Designing a nanobody against an SMI1/KNR4 family protein

This site on an SMI1/KNR4 family protein from Planctomycetales posed a problem of mixed chemistry. Hydrophobic side chains on its helices and strands sat beside loops rich in acids, amides and hydroxyls, so a binder had to cover greasy surface without stranding polar groups. All structures and outcomes here are computed predictions, untested by experiment.

Target sequence: MSITDWYIAQFRDTLGEPLRASDGIPDSENDDQLGSRRIPTALRDYYRVAGNHWLNTNHNHLRPLSALETVDGYTIFMDENQVIVQWALRNSDREQDDPIVYQGQLTNSTHEWHPERYSFSRFIIAMWRWTLTGEDPE

Starting nanobody: QVQLVEYGGGSVQAGGYLRLSCVASGSISSYDVMGWYRQAPGKERELVASISSSGRTNYADSVKGRFTISRDNAKNTVYLQMNSLKPEDTAVYYCAAVILGFPPKYYWGQGTQVTVSS

This is the structural model for those sequences.
């Protein structure tokens, strides 16, 4: 099962929020936003199928690809609603299809990152499940 | 669960200063982050300042250079020194204690009013 098929199934079956074509961002627009930045397949595929989904900014804020920011070897993709933490992918892992997500405490410069128990694809679905239900992801 | 009580709010003229205290019912060393938030009428609550258990700080741009967050673990107290106060700083100020995780867990105080008149 591809990572794209995983997202489609999870939105339909786990989240109860089936993806529509309008929820995705075309590859040409994503490429324009990324420029020369290289990102893992799991991240790229997510924006392709769900990059416009309302969950992305309902509570915690998923960054648009043009707003990805690299700090100390980590690329930040999500900001926490209460502004204490951020979530990122470690740049040294960018050749993996679906790397582990890291949580970092927001400081004037974020420089202590800790792994989450989830790869990006599992992380984003767990986060949205929590957003919809209030239940802990475990 | 920790209980947090804010003290030191009040009314002050622009250019003045106030020092807020947040007294915890338990050890503040047990929390990863302590913070001050504020909420003005008709606005969303915003982070003002935070301090980690290791002493690392973060400030909103609107208060940098004017406000200082500090902690006293022996007294289970977090402080916000507010200098050069402006009318825009008028808000209810809330203390928060945070345990990092997925997702982070927040414990909130009841708030203290700060009013800055021109």
């Amino acid at each position: 099962m591809s990572i794209t098929d995983w997202y489609i199934a999870q939105f339909r079956d786990t989240l109860g929020e089936p993806l529509r074509a309008s929820d995705g961002i075309p590859d040409s627009e994503n490429d324009d936003q990324l420029g020369s930045r290289r990102i893992p397949t799991a991240l790229r595929d997510y924006y392709r199928v769900a990059g416009n989904h309302w969950l992305n900014t309902n509570h915690n804020h998923l960054r648009p690809l043009s707003a990805l920011e690299t700090v100390d070897g980590y690329t930040i993709f999500m900001d926490e609603n209460q502004v204490i933490v951020q979530w990122a992918l470690r740049n040294s892992d960018r050749e993996q299809d679906d790397p582990i997500v890291y949580q970092g405490q927001l400081t004037n410069s974020t420089h202590e990152w800790h792994p989450e128990r989830y790869s990006f694809s599992r992380f984003i679905i767990a986060m949205w499940r929590w957003t919809l239900t209030g239940e802990d992801p475990e | 669960q920790v209980q947090l009580v804010e003290y030191g709010g009040g009314s002050v003229q622009a250019g003045g200063y106030l020092r807020l205290s947040c007294v915890a019912s338990g050890s503040i060393s047990s929390y990863d982050v302590m913070g001050w938030y504020r909420q003005a009428p008709g606005k969303e609550r915003e982070l003002v300042a935070s301090i980690s258990s290791s002493g690392r700080t973060n400030y909103a741009d609107s208060v940098k250079g004017r406000f200082t967050i500090s902690r006293d673990n022996a007294k289970n107290t977090v402080y916000l020194q507010m200098n050069s106060l402006k009318p825009e700083d008028t808000a209810v100020y809330y203390c928060a204690a945070v345990i990092l995780g997925f997702p982070p867990k927040y414990y909130w105080g009841q708030g203290t009013q700060v009013t800055v008149s021109s």

Numbering is sequential along each chain, not Kabat or IMGT. In the starting model, the binder's CDR3 lay across the target's strands and reached the helical residues F123, A126, M127 and W130. CDR2 met the loop around target T107, while the framework rested against target Q82, V83 and I84. A script chose each mutation and applied it to the running best.

1. Our model suggested that G101->E, in CDR3, enhanced recognition of the target. The backbone hydrogen bond to target Q103 stayed, and the new side chain made no contact of its own. Nearby, binder K105 gained a salt bridge to target D136, and binder L100 and P103 reached target Q105 and P137, respectively, though binder P104 left target E80. Replacing a flexible glycine may have helped settle the loop. The mutation was carried forward.

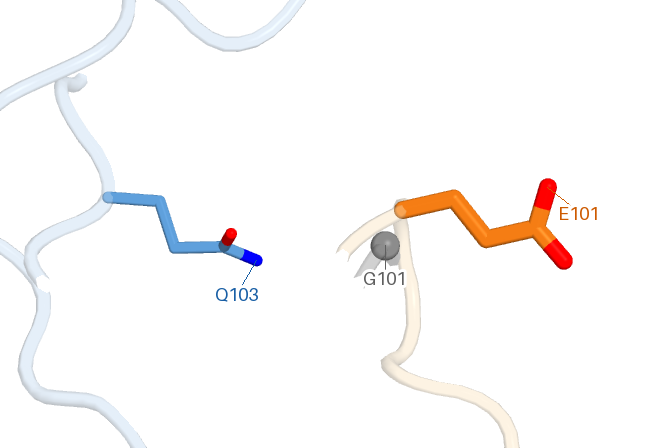
G101->E beside target Q103, with the old side chain in gray, the new one in orange and target residues in blue. Each close-up shows one of several predicted models, with close polar atoms joined by dashes; only those that persist from model to model count as bonds in the text.

2. Variant L100->D, also in CDR3, was predicted to bind far more loosely than the running best. Leucine had rested against target Q105, on a strand, but with aspartate the model could not place the binder reliably. A short, charged side chain probably suited this partly hydrophobic surface poorly.

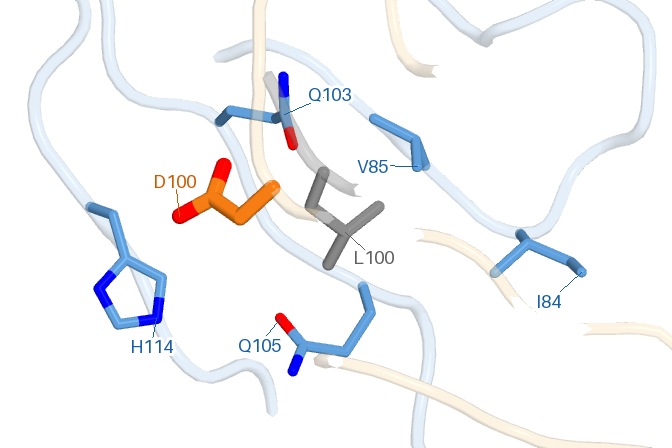
L100->D with target I84, V85, Q103 and Q105.

3. Once L100->I was made, the predicted interaction was severely undermined. Isoleucine kept the contact with target Q105 and added I84, V85 and Q103, so the contacts did not explain the loss. Branching next to the backbone may have strained the loop.

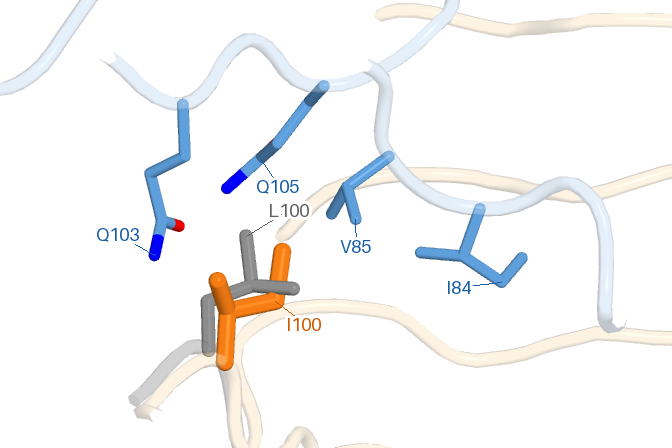
L100->I among target I84, V85, Q103 and Q105.

4. The model suggested that E101->H left recognition about the same. Histidine only grazed target Q103, without the earlier backbone hydrogen bond, while binder R56 gained a hydrogen bond to target T110 and binder L100 touched target V85. The negative charge at 101 therefore seemed dispensable. The running best kept E101.

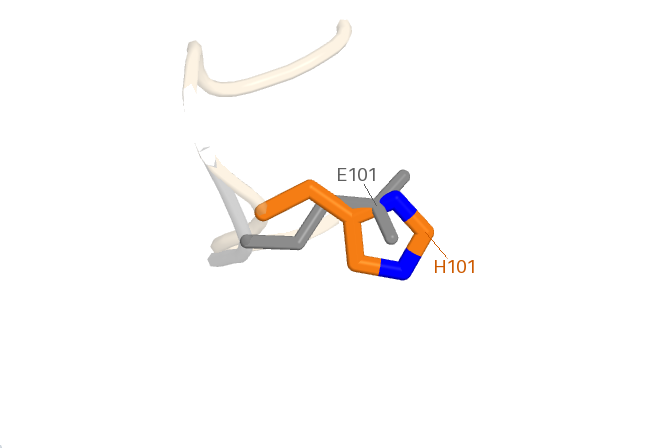
E101->H, with no target residue near enough to be drawn.

5. For L100->E, the prediction was a much looser binder than the running best. In place of leucine's contact with target Q105, there was no dependable binding arrangement. Glutamate's extra reach over aspartate apparently did nothing to make an acid acceptable here.

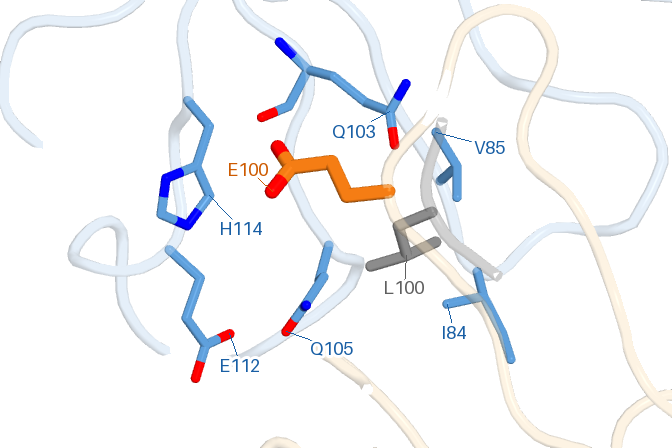
L100->E with target I84, V85, Q103, Q105, E112 and H114.

6. With F102->D in CDR3, the modelled interaction was greatly weakened. Phenylalanine had nestled among target E116, Y118, F123, A126, M127 and P137, and the aspartate variant could not be docked with confidence. Removing the ring and putting a charge in this mostly hydrophobic pocket, near an acid, was probably costly on both counts.

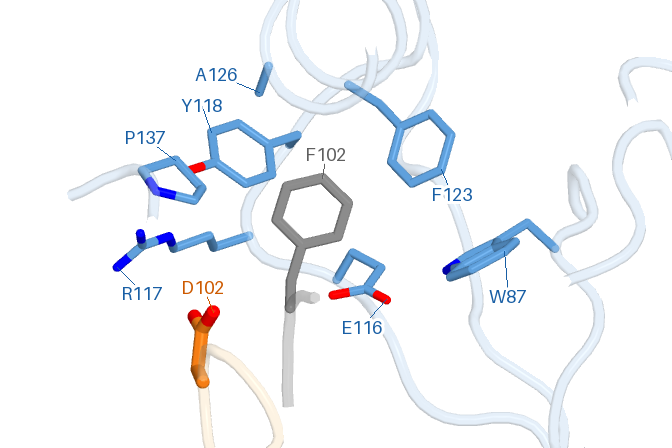
F102->D laid onto the earlier design's pose, with target E116, Y118, F123, A126 and P137.

7. Our model indicated that L100->F strongly hindered recognition. The ring gave up target Q105 for V85, Q103, G104 and H114. Binder V33 also lost target Q105, and binder N58 and Y59 lost their hydrogen bonds to target N108. The added bulk may have shifted the nanobody enough to disturb CDR1 and CDR2.

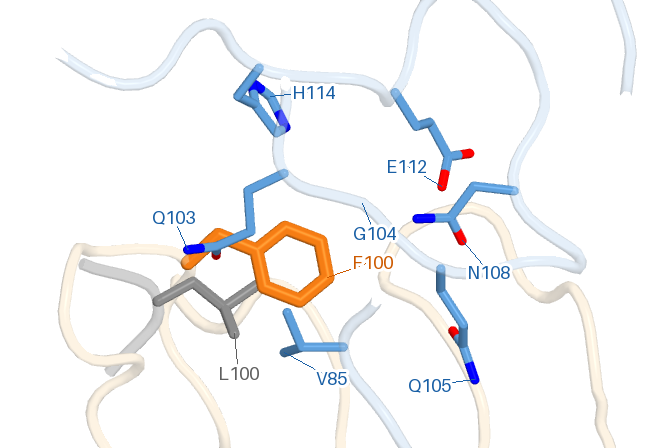
L100->F with target V85, Q103, G104, Q105 and H114.

8. Variant F102->V came out as a far looser predicted binder. Valine still touched target E116, Y118 and F123 but no longer reached A126, M127 or P137, and scattered gains elsewhere did not compensate. It was hydrophobic, but apparently too small to fill the pocket.

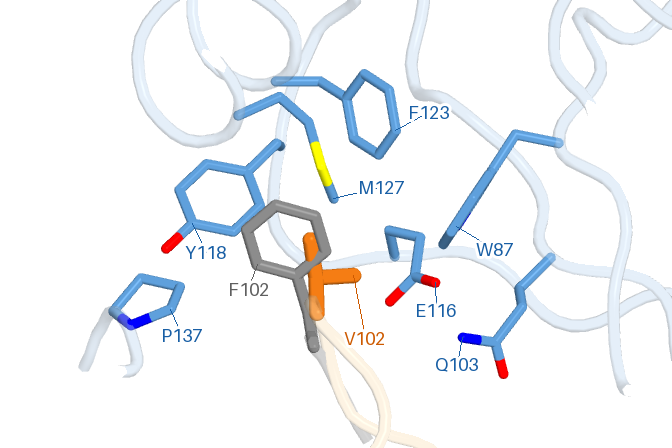
F102->V with target E116, Y118, F123, M127 and P137.

9. After F102->Y, the computed interaction was much weaker. Tyrosine held on to target Y118, F123, A126 and M127, added W87, and hydrogen-bonded to the backbone of F123 and M127. However, it lost target E116 and P137, and the salt bridge from binder K105 to target D136 disappeared. Accommodating the hydroxyl may have displaced the ring at a cost the hydrogen bonds could not repay.

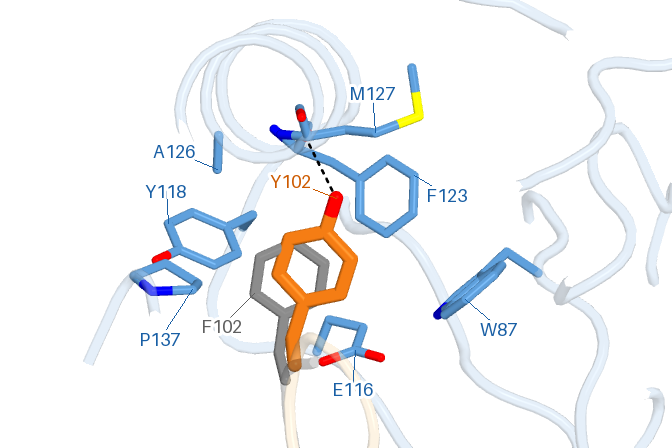
F102->Y among target W87, Y118, F123, A126, M127 and P137.

10. The model suggested that Y106->D, late in CDR3, badly impaired recognition. Tyrosine had hydrogen-bonded to target E80 and lain against E80, Q82 and I84. With aspartate, no trustworthy complex emerged. The mutation removed both the ring and a hydrogen-bond donor, and the new acid may have been repelled by target E80.

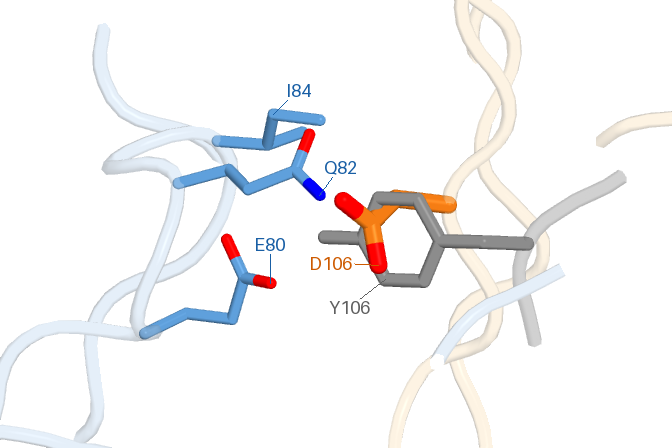
Y106->D near target E80, Q82 and I84.

11. Variant Y106->Q was also predicted to be far looser than the running best. Again the binder's placement was uncertain. Glutamine is neutral and can donate hydrogen bonds, so charge alone could not account for both results. Tyrosine's reach to target E80 and its flat surface against Q82 and I84 probably mattered.

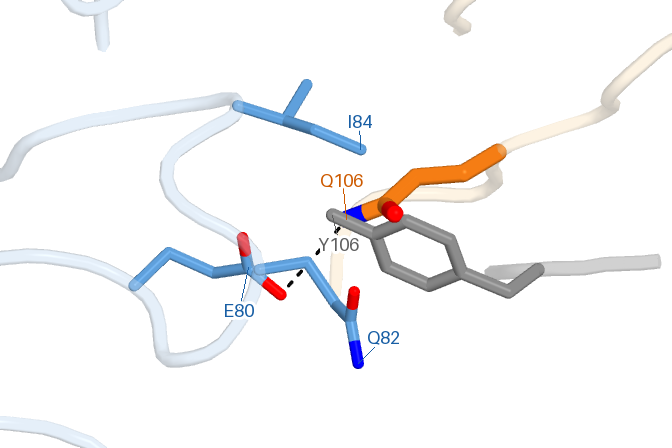
Y106->Q near target E80, Q82 and I84.

12. Once L100->Q was introduced, the predicted interaction deteriorated sharply. Leucine's contact with target Q105 gave way to a complex the model could not settle. With acids, an amide and other hydrophobic shapes all faring poorly, this position seemed to need both leucine's nonpolar character and its geometry.

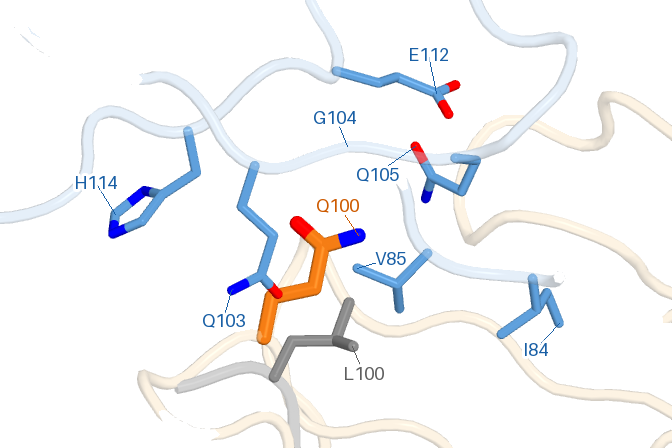
L100->Q with target I84, V85, Q103 and Q105.

13. Our model suggested that P103->I, in CDR3, improved recognition. Proline had touched target W130 and P137, whereas isoleucine lay against M127 and W130, plausibly covering the hydrophobic helix surface better. Binder L100 also picked up target V85. The gain came even though binder F102 left target E116 and binder E101 moved close to the like-charged target D136. This became the running best.

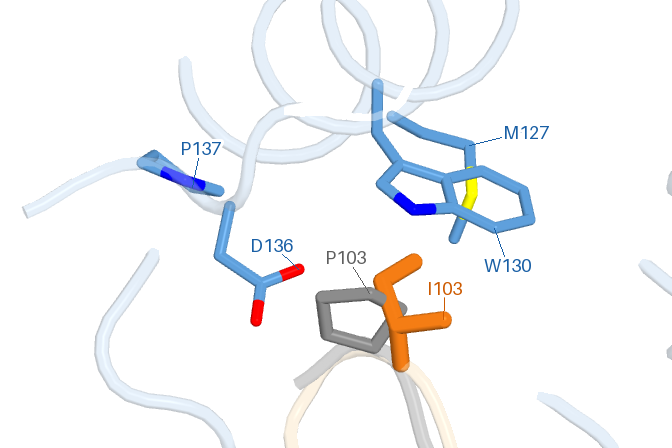
P103->I beside target M127, W130, D136 and P137.

14. Variant N58->Y, in CDR2, was predicted to bind more tightly than the running best. Tyrosine kept asparagine's contacts with target L106 and T107 but gave up its hydrogen bond to N108. Binder T57 gained a backbone hydrogen bond to target T107, and framework Y37 and L47 met target I84, while binder R56, L100 and Y106 each shed a contact. The broad ring may have seated this side of the nanobody better, and it was carried forward.

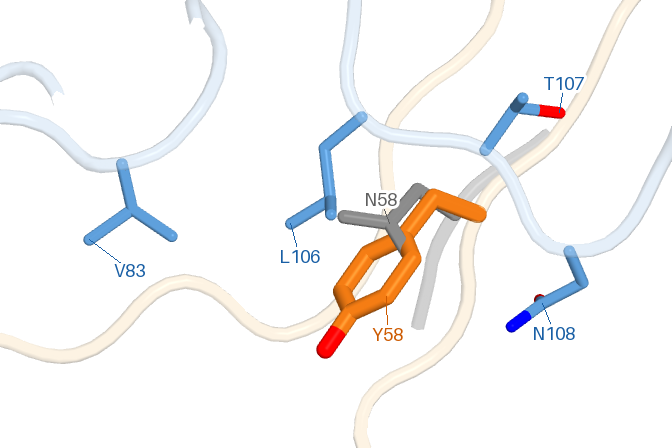
N58->Y with target V83, L106, T107 and N108.

15. With Y106->T, the modelled interaction was heavily undermined. Tyrosine had still been touching target E80 and Q82 and hydrogen-bonding to E80, but threonine made no lasting contact. Binder V98 and P104 met target I84, while binder Y37 lost it and binder L100 lost target Q105. A hydroxyl on so short a side chain apparently could not stand in for tyrosine.

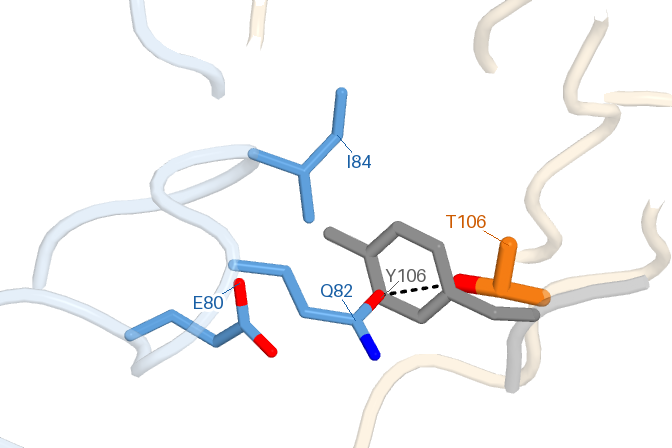
Y106->T near target E80, Q82 and I84.

16. The model suggested that F102->V, now alongside I103 and Y58, greatly hindered recognition. Valine retained target Y118, F123 and P137 but lost A126 and M127, and binder I103 gained target P137. Those same helical contacts had vanished in variant 8, supporting the idea that the pocket needed the ring's full reach.

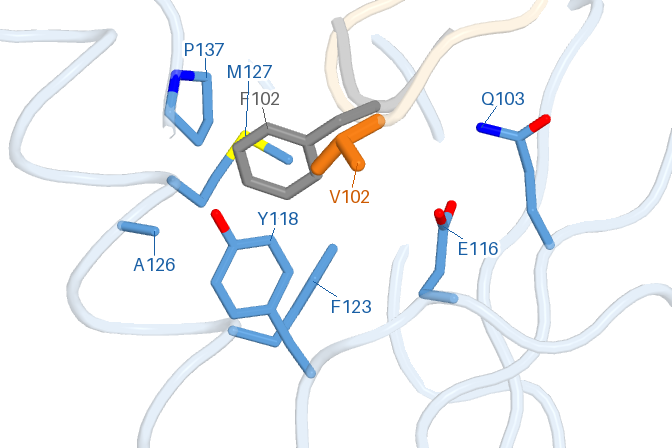
F102->V with target Y118, F123, A126, M127 and P137.

17. For Y58->T, the model predicted a much looser binder. Threonine still touched target L106 and T107 and added a hydrogen bond to the L106 backbone. However, binder T57 lost its bond to target T107, and framework Y37 and L47 lost target I84 and V83, respectively. As with asparagine, a small polar residue seemed to support the surrounding interface less well than the ring.

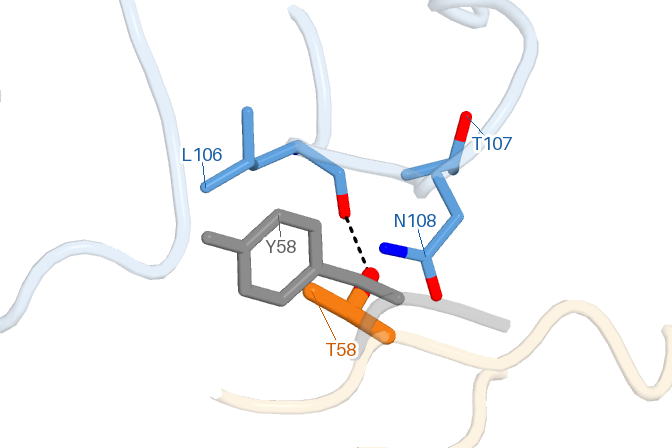
Y58->T beside target L106, T107 and N108.

18. Once Y59->D was made in CDR2, the predicted interaction was roughly preserved. Tyrosine had hydrogen-bonded to target N108 through its backbone. Aspartate also bonded to N108, and binder K64 joined in. This position appeared tolerant, but without a clear gain the running best kept Y59.

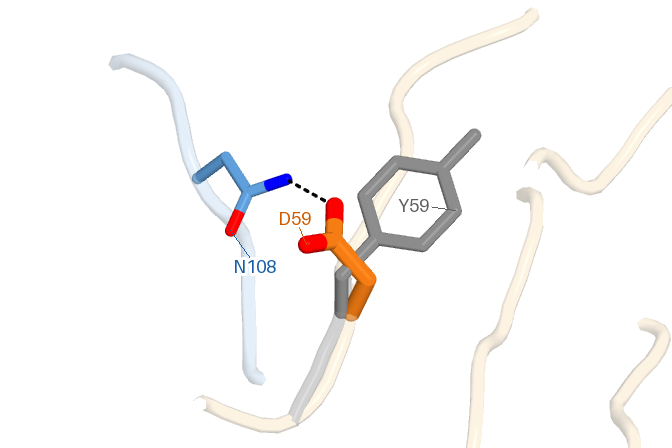
Y59->D next to target N108.

The best design overall was variant 14, carrying G101->E/P103->I/N58->Y. It was predicted to bind far better than the starting nanobody, with a confidently modelled interface.

Final nanobody: QVQLVEYGGGSVQAGGYLRLSCVASGSISSYDVMGWYRQAPGKERELVASISSSGRTYYADSVKGRFTISRDNAKNTVYLQMNSLKPEDTAVYYCAAVILEFIPKYYWGQGTQVTVSS

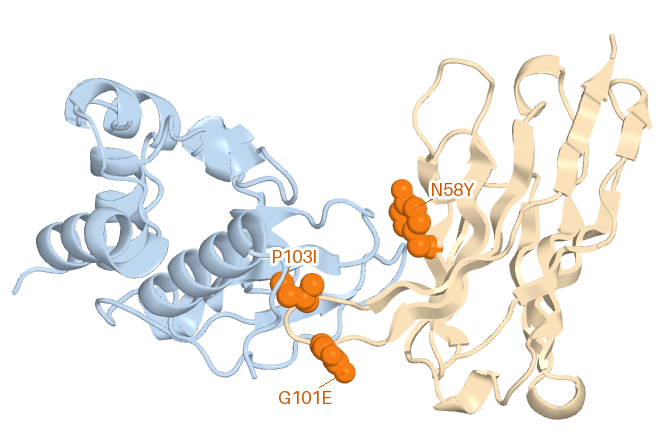
The final complex, with the target in pale blue, the binder in pale orange and side chains that differ from the start as orange spheres.

The predictions favored a binder built around closely fitting hydrophobic and aromatic side chains. In CDR3, that meant phenylalanine at 102 in the pocket of target Y118, F123, A126, M127 and P137, and isoleucine at 103 against target M127 and W130. It also meant leucine at 100 beside target Q105, and tyrosine at 106 lying against target Q82 and donating a hydrogen bond to E80. In CDR2, tyrosine at 58 was preferred over target L106 and T107. Binder 101 did better with glutamate than glycine and accepted histidine, while 59 accepted aspartate. The framework contacts with target Q82, V83 and I84 and the salt bridge from binder K105 to target D136 were part of the final interface, but were never probed directly.

The predictions disfavored acids at binder 100, 102 and 106, and smaller replacements for the rings at 58, 102 and 106. Even the conservative L100->I and F102->Y were costly in the model, so extra contacts or hydrogen bonds were a poor reason to give up a side chain that already fitted.